A protein surface made largely of small and nonpolar side chains poses an awkward problem: there are few charges to pair with, and much of its hydrogen-bonding capacity lies in the backbone. Our site, on a DUF559 domain-containing protein from Pseudomonadota, is such a surface, with helical stretches rich in alanine and leucine beside a strand bearing aromatic rings.

The target sequence: MALRFRGPSPRTTARARRLRREATPAEKRLWNQIKDRRLAGHKFVRQVPIGPYFTDFVCREARLVVEVDGGQHCESAHDLRRDAFLRAEGFEVLRFWNVDIFGAMDGVLTAILARLPPTGEV

The starting binder, a nanobody: EVQLVESGGGLVQPGGSLTLSCAASGSTFSTYAVAWYRQAPGKKRELVAGIGPRGGTLYADSVKGRFTISRDNAKNSVYLQMNSLRAEDTAVYYCAVIEASGYLKFHWGQGTLVTVSS

The two are predicted to dock like this:
Amino acid sequence: MALRFRGPSPRTTARARRLRREATPAEKRLWNQIKDRRLAGHKFVRQVPIGPYFTDFVCREARLVVEVDGGQHCESAHDLRRDAFLRAEGFEVLRFWNVDIFGAMDGVLTAILARLPPTGEV
Amino acid sequence: EVQLVESGGGLVQPGGSLTLSCAASGSTFSTYAVAWYRQAPGKKRELVAGIGPRGGTLYADSVKGRFTISRDNAKNSVYLQMNSLRAEDTAVYYCAVIEASGYLKFHWGQGTLVTVSS
């Protein structure tokens, strides 16, 4: 229930499930490394709505959003507004290129670890 | 710019213990994740353990329960306590700082050799 709208219900849960998109290969690869509390015991949830925005991965305990980027280099007003909203809600946003997911996974996981508190904190 | 110096490697018998140290200089150590990697002859460099600035840790399955990573931010140092050492732990151990401001960037030490042999 972490990151859900206030007052969750079975109908709210079903709608969130219906809004989720199919994960990319890079997202699947990262998920396999962090699912089931595999990264330092922290719980990550995938494809989570936060306000009007859909996010790739979230650790609510750490207030950390992790995004996988398909290599677009063009910054848009929408992306800037999205990141500002997430940060205003108390989340830190960490982004990784697909090439890093496929070629430097250990570095990706260590960078995420840098943003996580000890297990059981908060 | 970060400079890293590993120490504490050596020859030890199976079942023995060693403590590796990694001292950092020249930068703000307390804000970085630090990791120990190792590379055995003929193998790729692999993650052994990592520790974040707030104390979160990560261990390779092969060392879980035997190795403990810790940090002392006042001394700009990270430690790897290695217990119940086995022949397969023989490797050059590297300390690394991983920076993720922008693209991932690794800062490597020179390495310290650990040999586990009877």
């Amino acid at each position: 229930m972490a990151l859900r709208f206030r007052g969750p219900s079975p109908r709210t849960t079903a709608r969130a499930r219906r809004l989720r998109r199919e994960a990319t290969p890079a997202e699947k690869r990262l998920w396999n490394q962090i699912k089931d509390r595999r990264l330092a015991g922290h719980k990550f949830v995938r494809q989570v709505p936060i306000g009007p925005y859909f996010t790739d991965f979230v650790c609510r305990e750490a207030r950390l959003v992790v995004e996988v980027d398909g290599g677009q280099h063009c910054e848009s007003a929408h992306d800037l507004r999205r990141d500002a909203f997430l940060r205003a809600e108390g989340f830190e946003v960490l982004r990784f290129w697909n090439v890093d997911i496929f070629g430097a996974m250990d570095g990706v996981l260590t960078a995420i670890l840098a943003r996580l508190p000890p297990t059981g904190e908060v | 710019e970060v400079q890293l110096v590993e120490s504490g490697g050596g020859l030890v018998q199976p079942g023995g213990s060693l403590t590796l140290s990694c001292a950092a200089s020249g930068s703000t150590f307390s804000t970085y994740a630090v990791a120990w990697y190792r590379q055995a002859p003929g193998k790729k460099r692999e993650l052994v353990a990592g520790i974040g600035p707030r104390g979160g840790t990560l261990y390779a399955d092969s060392v879980k329960g035997r190795f403990t990573i810790s940090r002392d931010n006042a001394k700009n140092s990270v430690y790897l306590q290695m217990n119940s050492l086995r022949a397969e732990d023989t490797a050059v151990y590297y300390c690394a700082v991983i920076e993720a401001s922008g693209y991932l960037k690794f800062h490597w030490g020179q390495g310290t050799l650990v040999t586990v042999s009877s």

Every structure and binding effect described here comes from computation, and none has been measured. Residues are numbered sequentially along each chain, without an antibody numbering scheme. Each round mutates the template, meaning the best design so far.

Round 1 tries Ala33Val in CDR1, the first binding loop, where alanine rests against the target's Thr110 and Ala114. The mutant is classified as affinity-reducing in the prediction. No reliable binding pose emerges, perhaps because branched valine needs more room than the helix leaves.

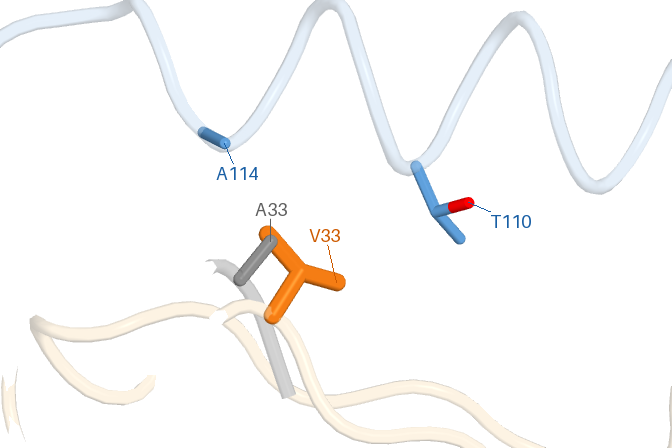
Ala33Val beside target Thr110 and Ala114, with the old side chain gray, the new one orange and target residues blue. Here and below, any dashes link polar atoms that lie close in one sampled model; only those that persist from model to model count as bonds in the text.

Round 2 tests Ile98Asn in CDR3, replacing an isoleucine that leans on target Thr110. When you put Ile98Asn into the binder, predicted affinity falls. The complex cannot be placed with confidence; an amide may be a poor substitute for nonpolar packing here.

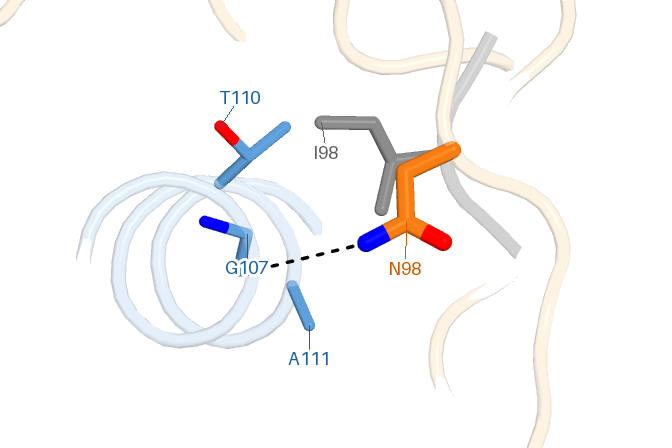
Ile98Asn with target Gly107, Thr110 and Ala111.

Round 3 combines Ala33Ser+Gly56Val+Ala100Gly, one mutation per loop. Ala33 sits against target Thr110 and Ala114, Gly56 grazes target Leu113 and Pro118, and Ala100 grazes target Ala111. Following these mutations, the binder is predicted to bind far more strongly, and it becomes the template.

Ser33 keeps the Thr110 packing and hydrogen-bonds to the target backbone at Thr110 and Ala114. Val56 settles against target Leu116 and Pro117, while Gly100 only skims target Leu94 and Ala111. The backbone of binder Leu104 also gains a hydrogen bond to target Asp100. Both the new bonds and the added nonpolar surface plausibly help, but the individual contributions cannot be separated.

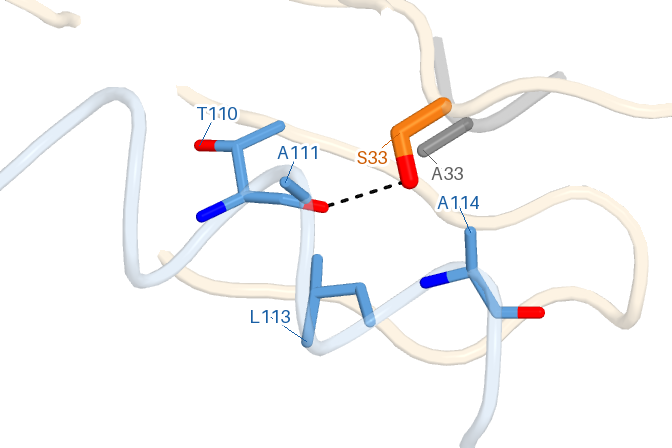
Ala33Ser with target Thr110, Ala111, Leu113 and Ala114.

Round 4 makes Ile98Gln, again at the CDR3 contact with target Thr110. For this variant, the modelled strength of binding shrinks sharply, and no dependable pose is found. A longer amide fares poorly too, suggesting that extra reach cannot replace isoleucine's hydrocarbon shape.

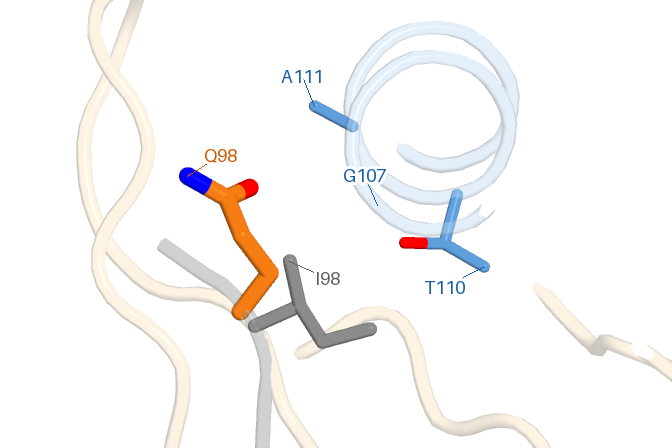
Ile98Gln with target Gly107, Thr110 and Ala111.

Round 5 introduces Ile51Lys at a CDR2 residue that only brushes target Leu113. The prediction classifies it as strongly affinity-reducing, with no trustworthy pose. So faint a contact does not explain the loss, though a charge here might disturb the nanobody's own packing.

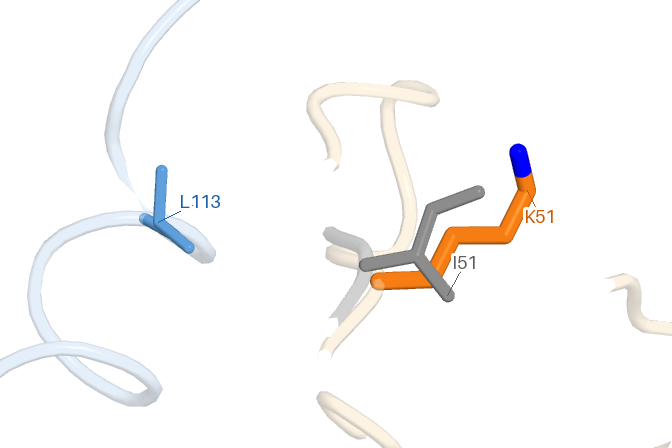
Ile51Lys near target Leu113.

Round 6 tries Val56Ser in CDR2, where valine meets target Leu116 and Pro117. When you put serine there, computed affinity falls steeply. The binding geometry becomes uncertain, consistent with these greasy target residues preferring a nonpolar partner to a small hydroxyl.

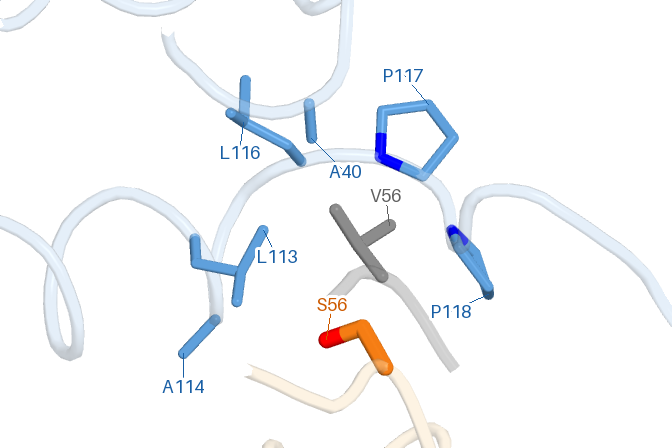
Val56Ser with target residues including Leu116, Pro117 and Pro118.

Round 7 brings Thr57Val+Leu58Lys+Phe106Asp. In CDR2, Thr57 lightly touches target Ala40 and Leu113, and Leu58 lies against target Leu109 and Leu113; in CDR3, Phe106 covers target Gly107. Following this combination, the binder is expected to bind much more weakly. No convincing pose remains. Placing charges at nonpolar contacts is a likely cause, although no single mutation can be blamed.

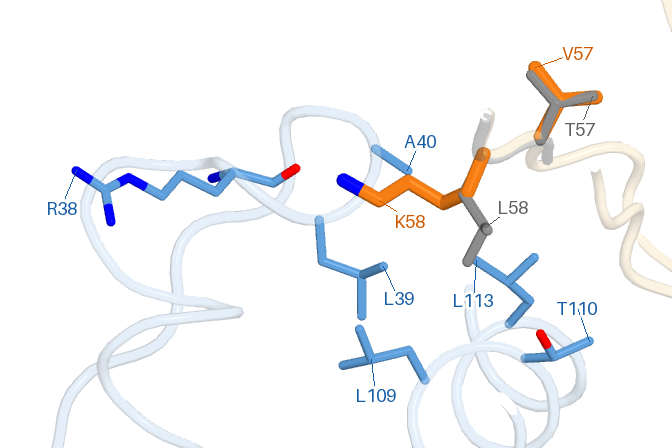
Leu58Lys and Thr57Val, overlaid on the template's pose, near target Ala40, Leu109 and Leu113.

Round 8 tests Tyr103Thr in CDR3, where the ring contacts target Trp97 and Val99. For the Tyr103Thr variant, predicted binding strength persists at about the same level. Threonine hydrogen-bonds to Trp97, and binder Ser101 gains a hydrogen bond to the backbone of target Arg95. These may offset the lost ring packing. The template keeps tyrosine.

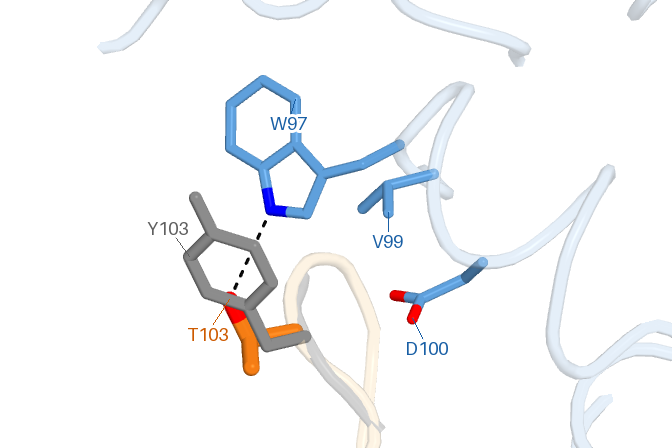
Tyr103Thr with target Trp97, Val99 and Asp100.

Round 9 makes Leu104Ser. This CDR3 leucine nestles among target Phe96, Asp100, Gly107 and Val108, with its backbone hydrogen-bonded to Asp100. The mutant's computed classification is strongly affinity-reducing. It has no reliable pose, probably because serine is too small and polar to fill that space.

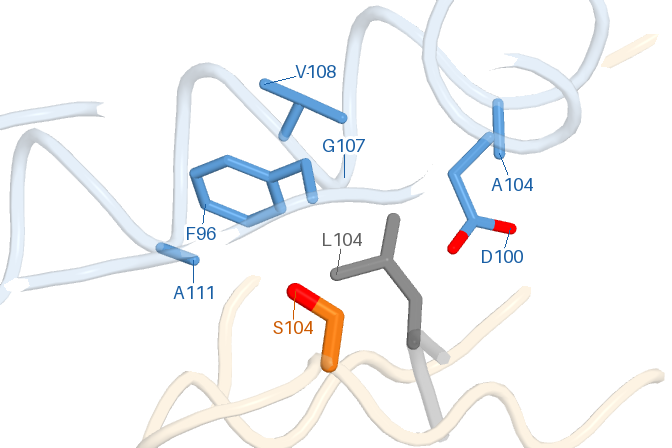
Leu104Ser with target residues including Phe96, Asp100, Gly107 and Val108.

Round 10 tries Ser33Pro, replacing the CDR1 serine that bonds to the target backbone at Thr110 and Ala114. When you put proline there, predicted affinity falls a long way. Proline touches both residues but hydrogen-bonds to neither. Binder Val56 gains contact with target Leu113, while Leu58 loses target Leu109 and Leu104 loses its bond to target Asp100. Having no hydrogen-bond donor likely hurts, and the rigid ring may also shift the fit.

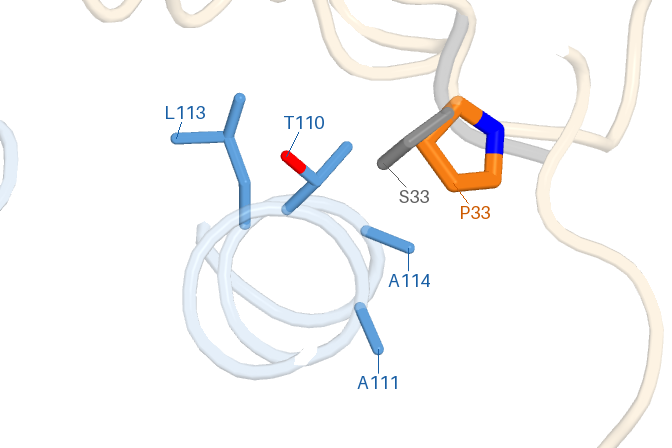
Ser33Pro with target Thr110, Ala111, Leu113 and Ala114.

Round 11 places Pro53Asp in CDR2, where proline rests on target Ala114. Following Pro53Asp, the binder binds far more weakly in the prediction. Aspartate hardly reaches Ala114. Binder Gly100 gains a backbone hydrogen bond to target Arg115, and Tyr103 picks up target Arg95. However, binder Arg54 loses its bond to the Arg115 backbone, Leu58 parts from target Leu109, and Leu104 loses its bond to target Asp100. The effect seems to spread across the interface.

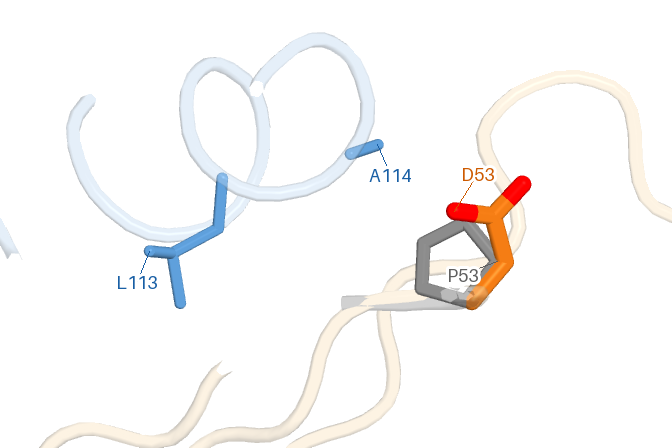
Pro53Asp with target Leu113 and Ala114.

Round 12 tests Pro53Ile at the same contact with target Ala114. For this variant, expected binding strength shrinks greatly. Isoleucine holds the contact and binder Val56 gains target Leu113, yet binder Arg54, Leu58 and Leu104 suffer the same losses as with aspartate. Nonpolar character alone appears insufficient; proline's ring may set the loop's shape.

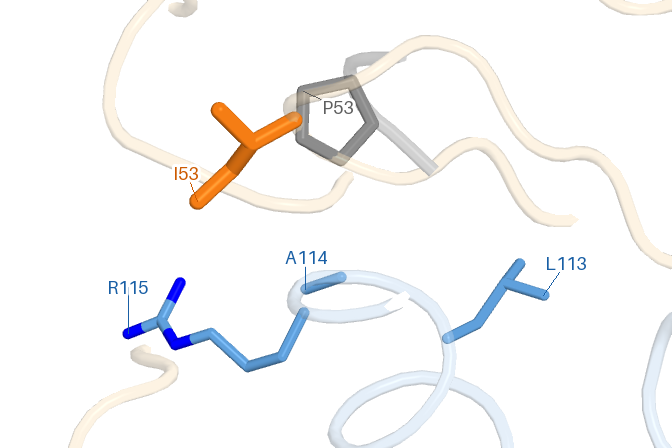
Pro53Ile with target Leu113, Ala114 and Arg115.

Round 13 makes Leu104Ile, moving the branch point of the side chain that sits among target Phe96, Asp100, Gly107 and Val108. The prediction classes this mutant as strongly affinity-reducing. Of those contacts only Phe96 remains, the backbone bond to Asp100 disappears, and binder Arg54 loses target Pro117. The two side chains are isomers, so shape is the likely issue.

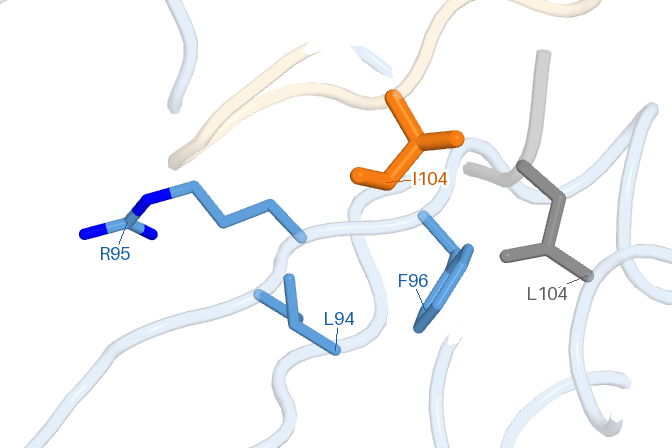
Leu104Ile with target Leu94, Arg95 and Phe96, the template overlaid on the variant's pose.

Round 14 tries Tyr103Arg, replacing the CDR3 ring that lies on target Trp97 and Val99. When you put Tyr103Arg into the binder, predicted affinity rises, and this becomes the template. Arginine keeps both contacts and adds a salt bridge to target Asp100. Its long side chain probably stands in for the ring while delivering a complementary charge.

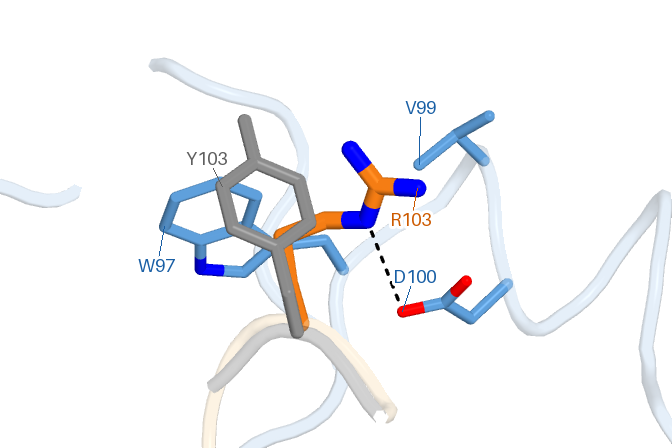
Tyr103Arg with target Trp97, Val99 and Asp100.

Round 15 combines Ser33Ile+Pro53Leu+Leu58Met. The serine bonds to the target backbone at Thr110 and Ala114, the proline meets Ala114, and the leucine contacts target Leu109 and Leu113. Following these changes, modelled binding is much weaker, with no well-defined pose. Lost hydrogen bonds, crowding and an altered CDR2 shape could all contribute.

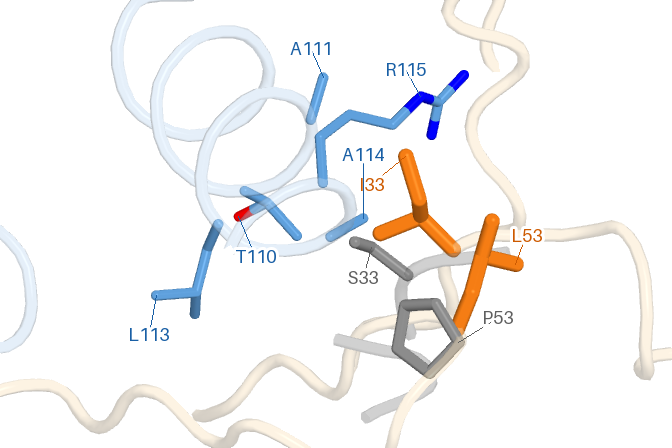
Ser33Ile and Pro53Leu with target residues including Thr110 and Ala114.

Round 16 tests Thr31Ser+Ile98Ala+Leu104Ile. Thr31 in CDR1 skims target Ala114, Ile98 presses on target Thr110 and Ala111, and Leu104 occupies its niche beside target Phe96. For this variant, computed binding strength shrinks markedly. Ser31 makes no consistent contact, Ala98 keeps only Thr110, and binder Leu58 loses target Leu109. This time Ile104 retains all of leucine's contacts, backbone bond included, so its earlier displacement is not inevitable. Thinner packing at position 98 may matter, but that mutation is not isolated.

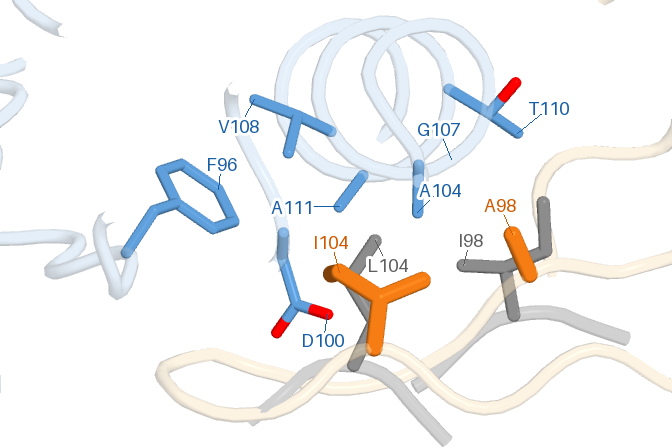
Leu104Ile and Ile98Ala with target residues including Phe96, Asp100, Thr110 and Ala111.

Round 17 makes Leu58Tyr at the CDR2 contact with target Leu109 and Leu113. Its predicted classification is strongly affinity-reducing. The binder cannot be positioned reliably, possibly because a broad ring with a polar tip fits poorly against those leucines.

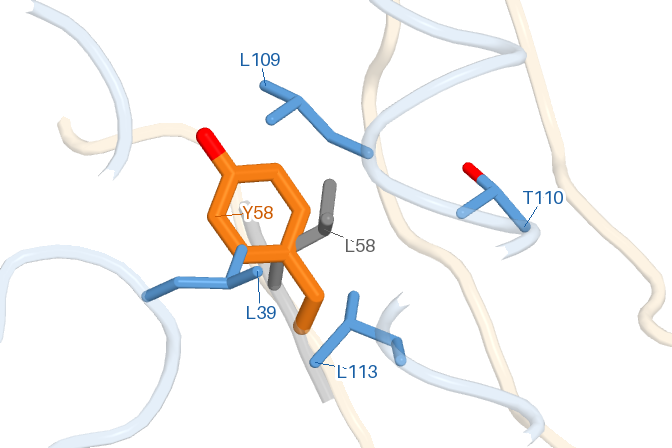
Leu58Tyr with target Leu39, Leu109, Thr110 and Leu113.

Round 18 brings Pro53Ser+Gly102Tyr+Leu104Ala. Pro53 touches target Ala114, Gly102 in CDR3 forms a backbone-to-backbone hydrogen bond with target Arg95, and Leu104 fills the space by target Phe96 and Val108. Following this trio, the binder is predicted to bind far more weakly. No credible pose emerges. Replacing proline and glycine may reshape both loops, while alanine removes much of a nonpolar anchor; any of these could be responsible.

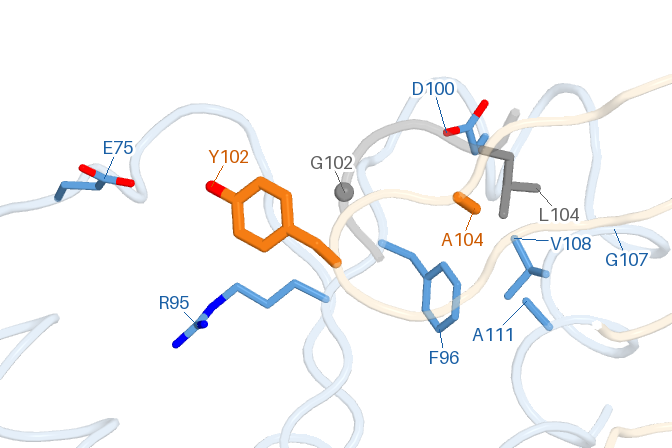
Leu104Ala and Gly102Tyr, overlaid on the template's pose, near target Arg95, Phe96, Asp100 and Val108.

Round 19 tries Arg103Ser, where arginine lies along target Trp97 and Val99 and pairs with target Asp100. When you put serine there, expected affinity falls. Serine only grazes Trp97 and Asp100, so losing both the packing and the salt bridge is the likely cost.

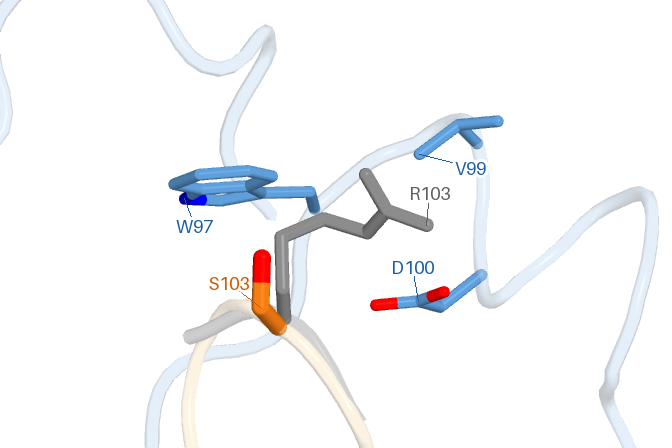
Arg103Ser with target Trp97, Val99 and Asp100.

The best design overall is the template from round 14, carrying Ala33Ser+Gly56Val+Ala100Gly+Tyr103Arg. It is predicted to bind far better than the starting nanobody, with a confidently modelled interface.

Its sequence: EVQLVESGGGLVQPGGSLTLSCAASGSTFSTYSVAWYRQAPGKKRELVAGIGPRGVTLYADSVKGRFTISRDNAKNSVYLQMNSLRAEDTAVYYCAVIEGSGRLKFHWGQGTLVTVSS

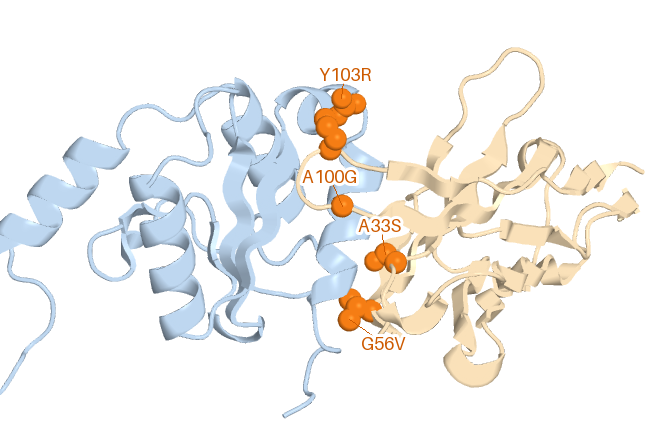
The final complex, with the target pale blue, the binder pale orange and side chains that differ from the start as orange spheres.

So what does this target want? The predictions favor closely fitted nonpolar side chains on the binder: Leu104 among target Phe96, Gly107 and Val108; Ile98 on Thr110 and Ala111; Leu58 against Leu109 and Leu113; and Val56 on the target loop from Leu116 to Pro118. They also favor keeping binder Pro53 over target Ala114. Binder Leu47, Arg54 and Phe106 add contacts with target Asp106, Pro117 and Gly107 respectively, though none is tested alone.

The favored polar groups have specific partners. A small hydrogen-bond donor, serine, suits binder position 33 beside the helix backbone, and binder Ser101 and Gly102 engage the backbone of target Arg95. Position 103 accepts threonine about as well as tyrosine, but does best with arginine, which combines packing with a salt bridge to target Asp100.

The predictions argue against polar or charged replacements at the nonpolar contacts, lysine at binder position 51, and valine or proline at 33. Even swaps that look conservative, such as isoleucine for Leu104, are best avoided unless they preserve the fit.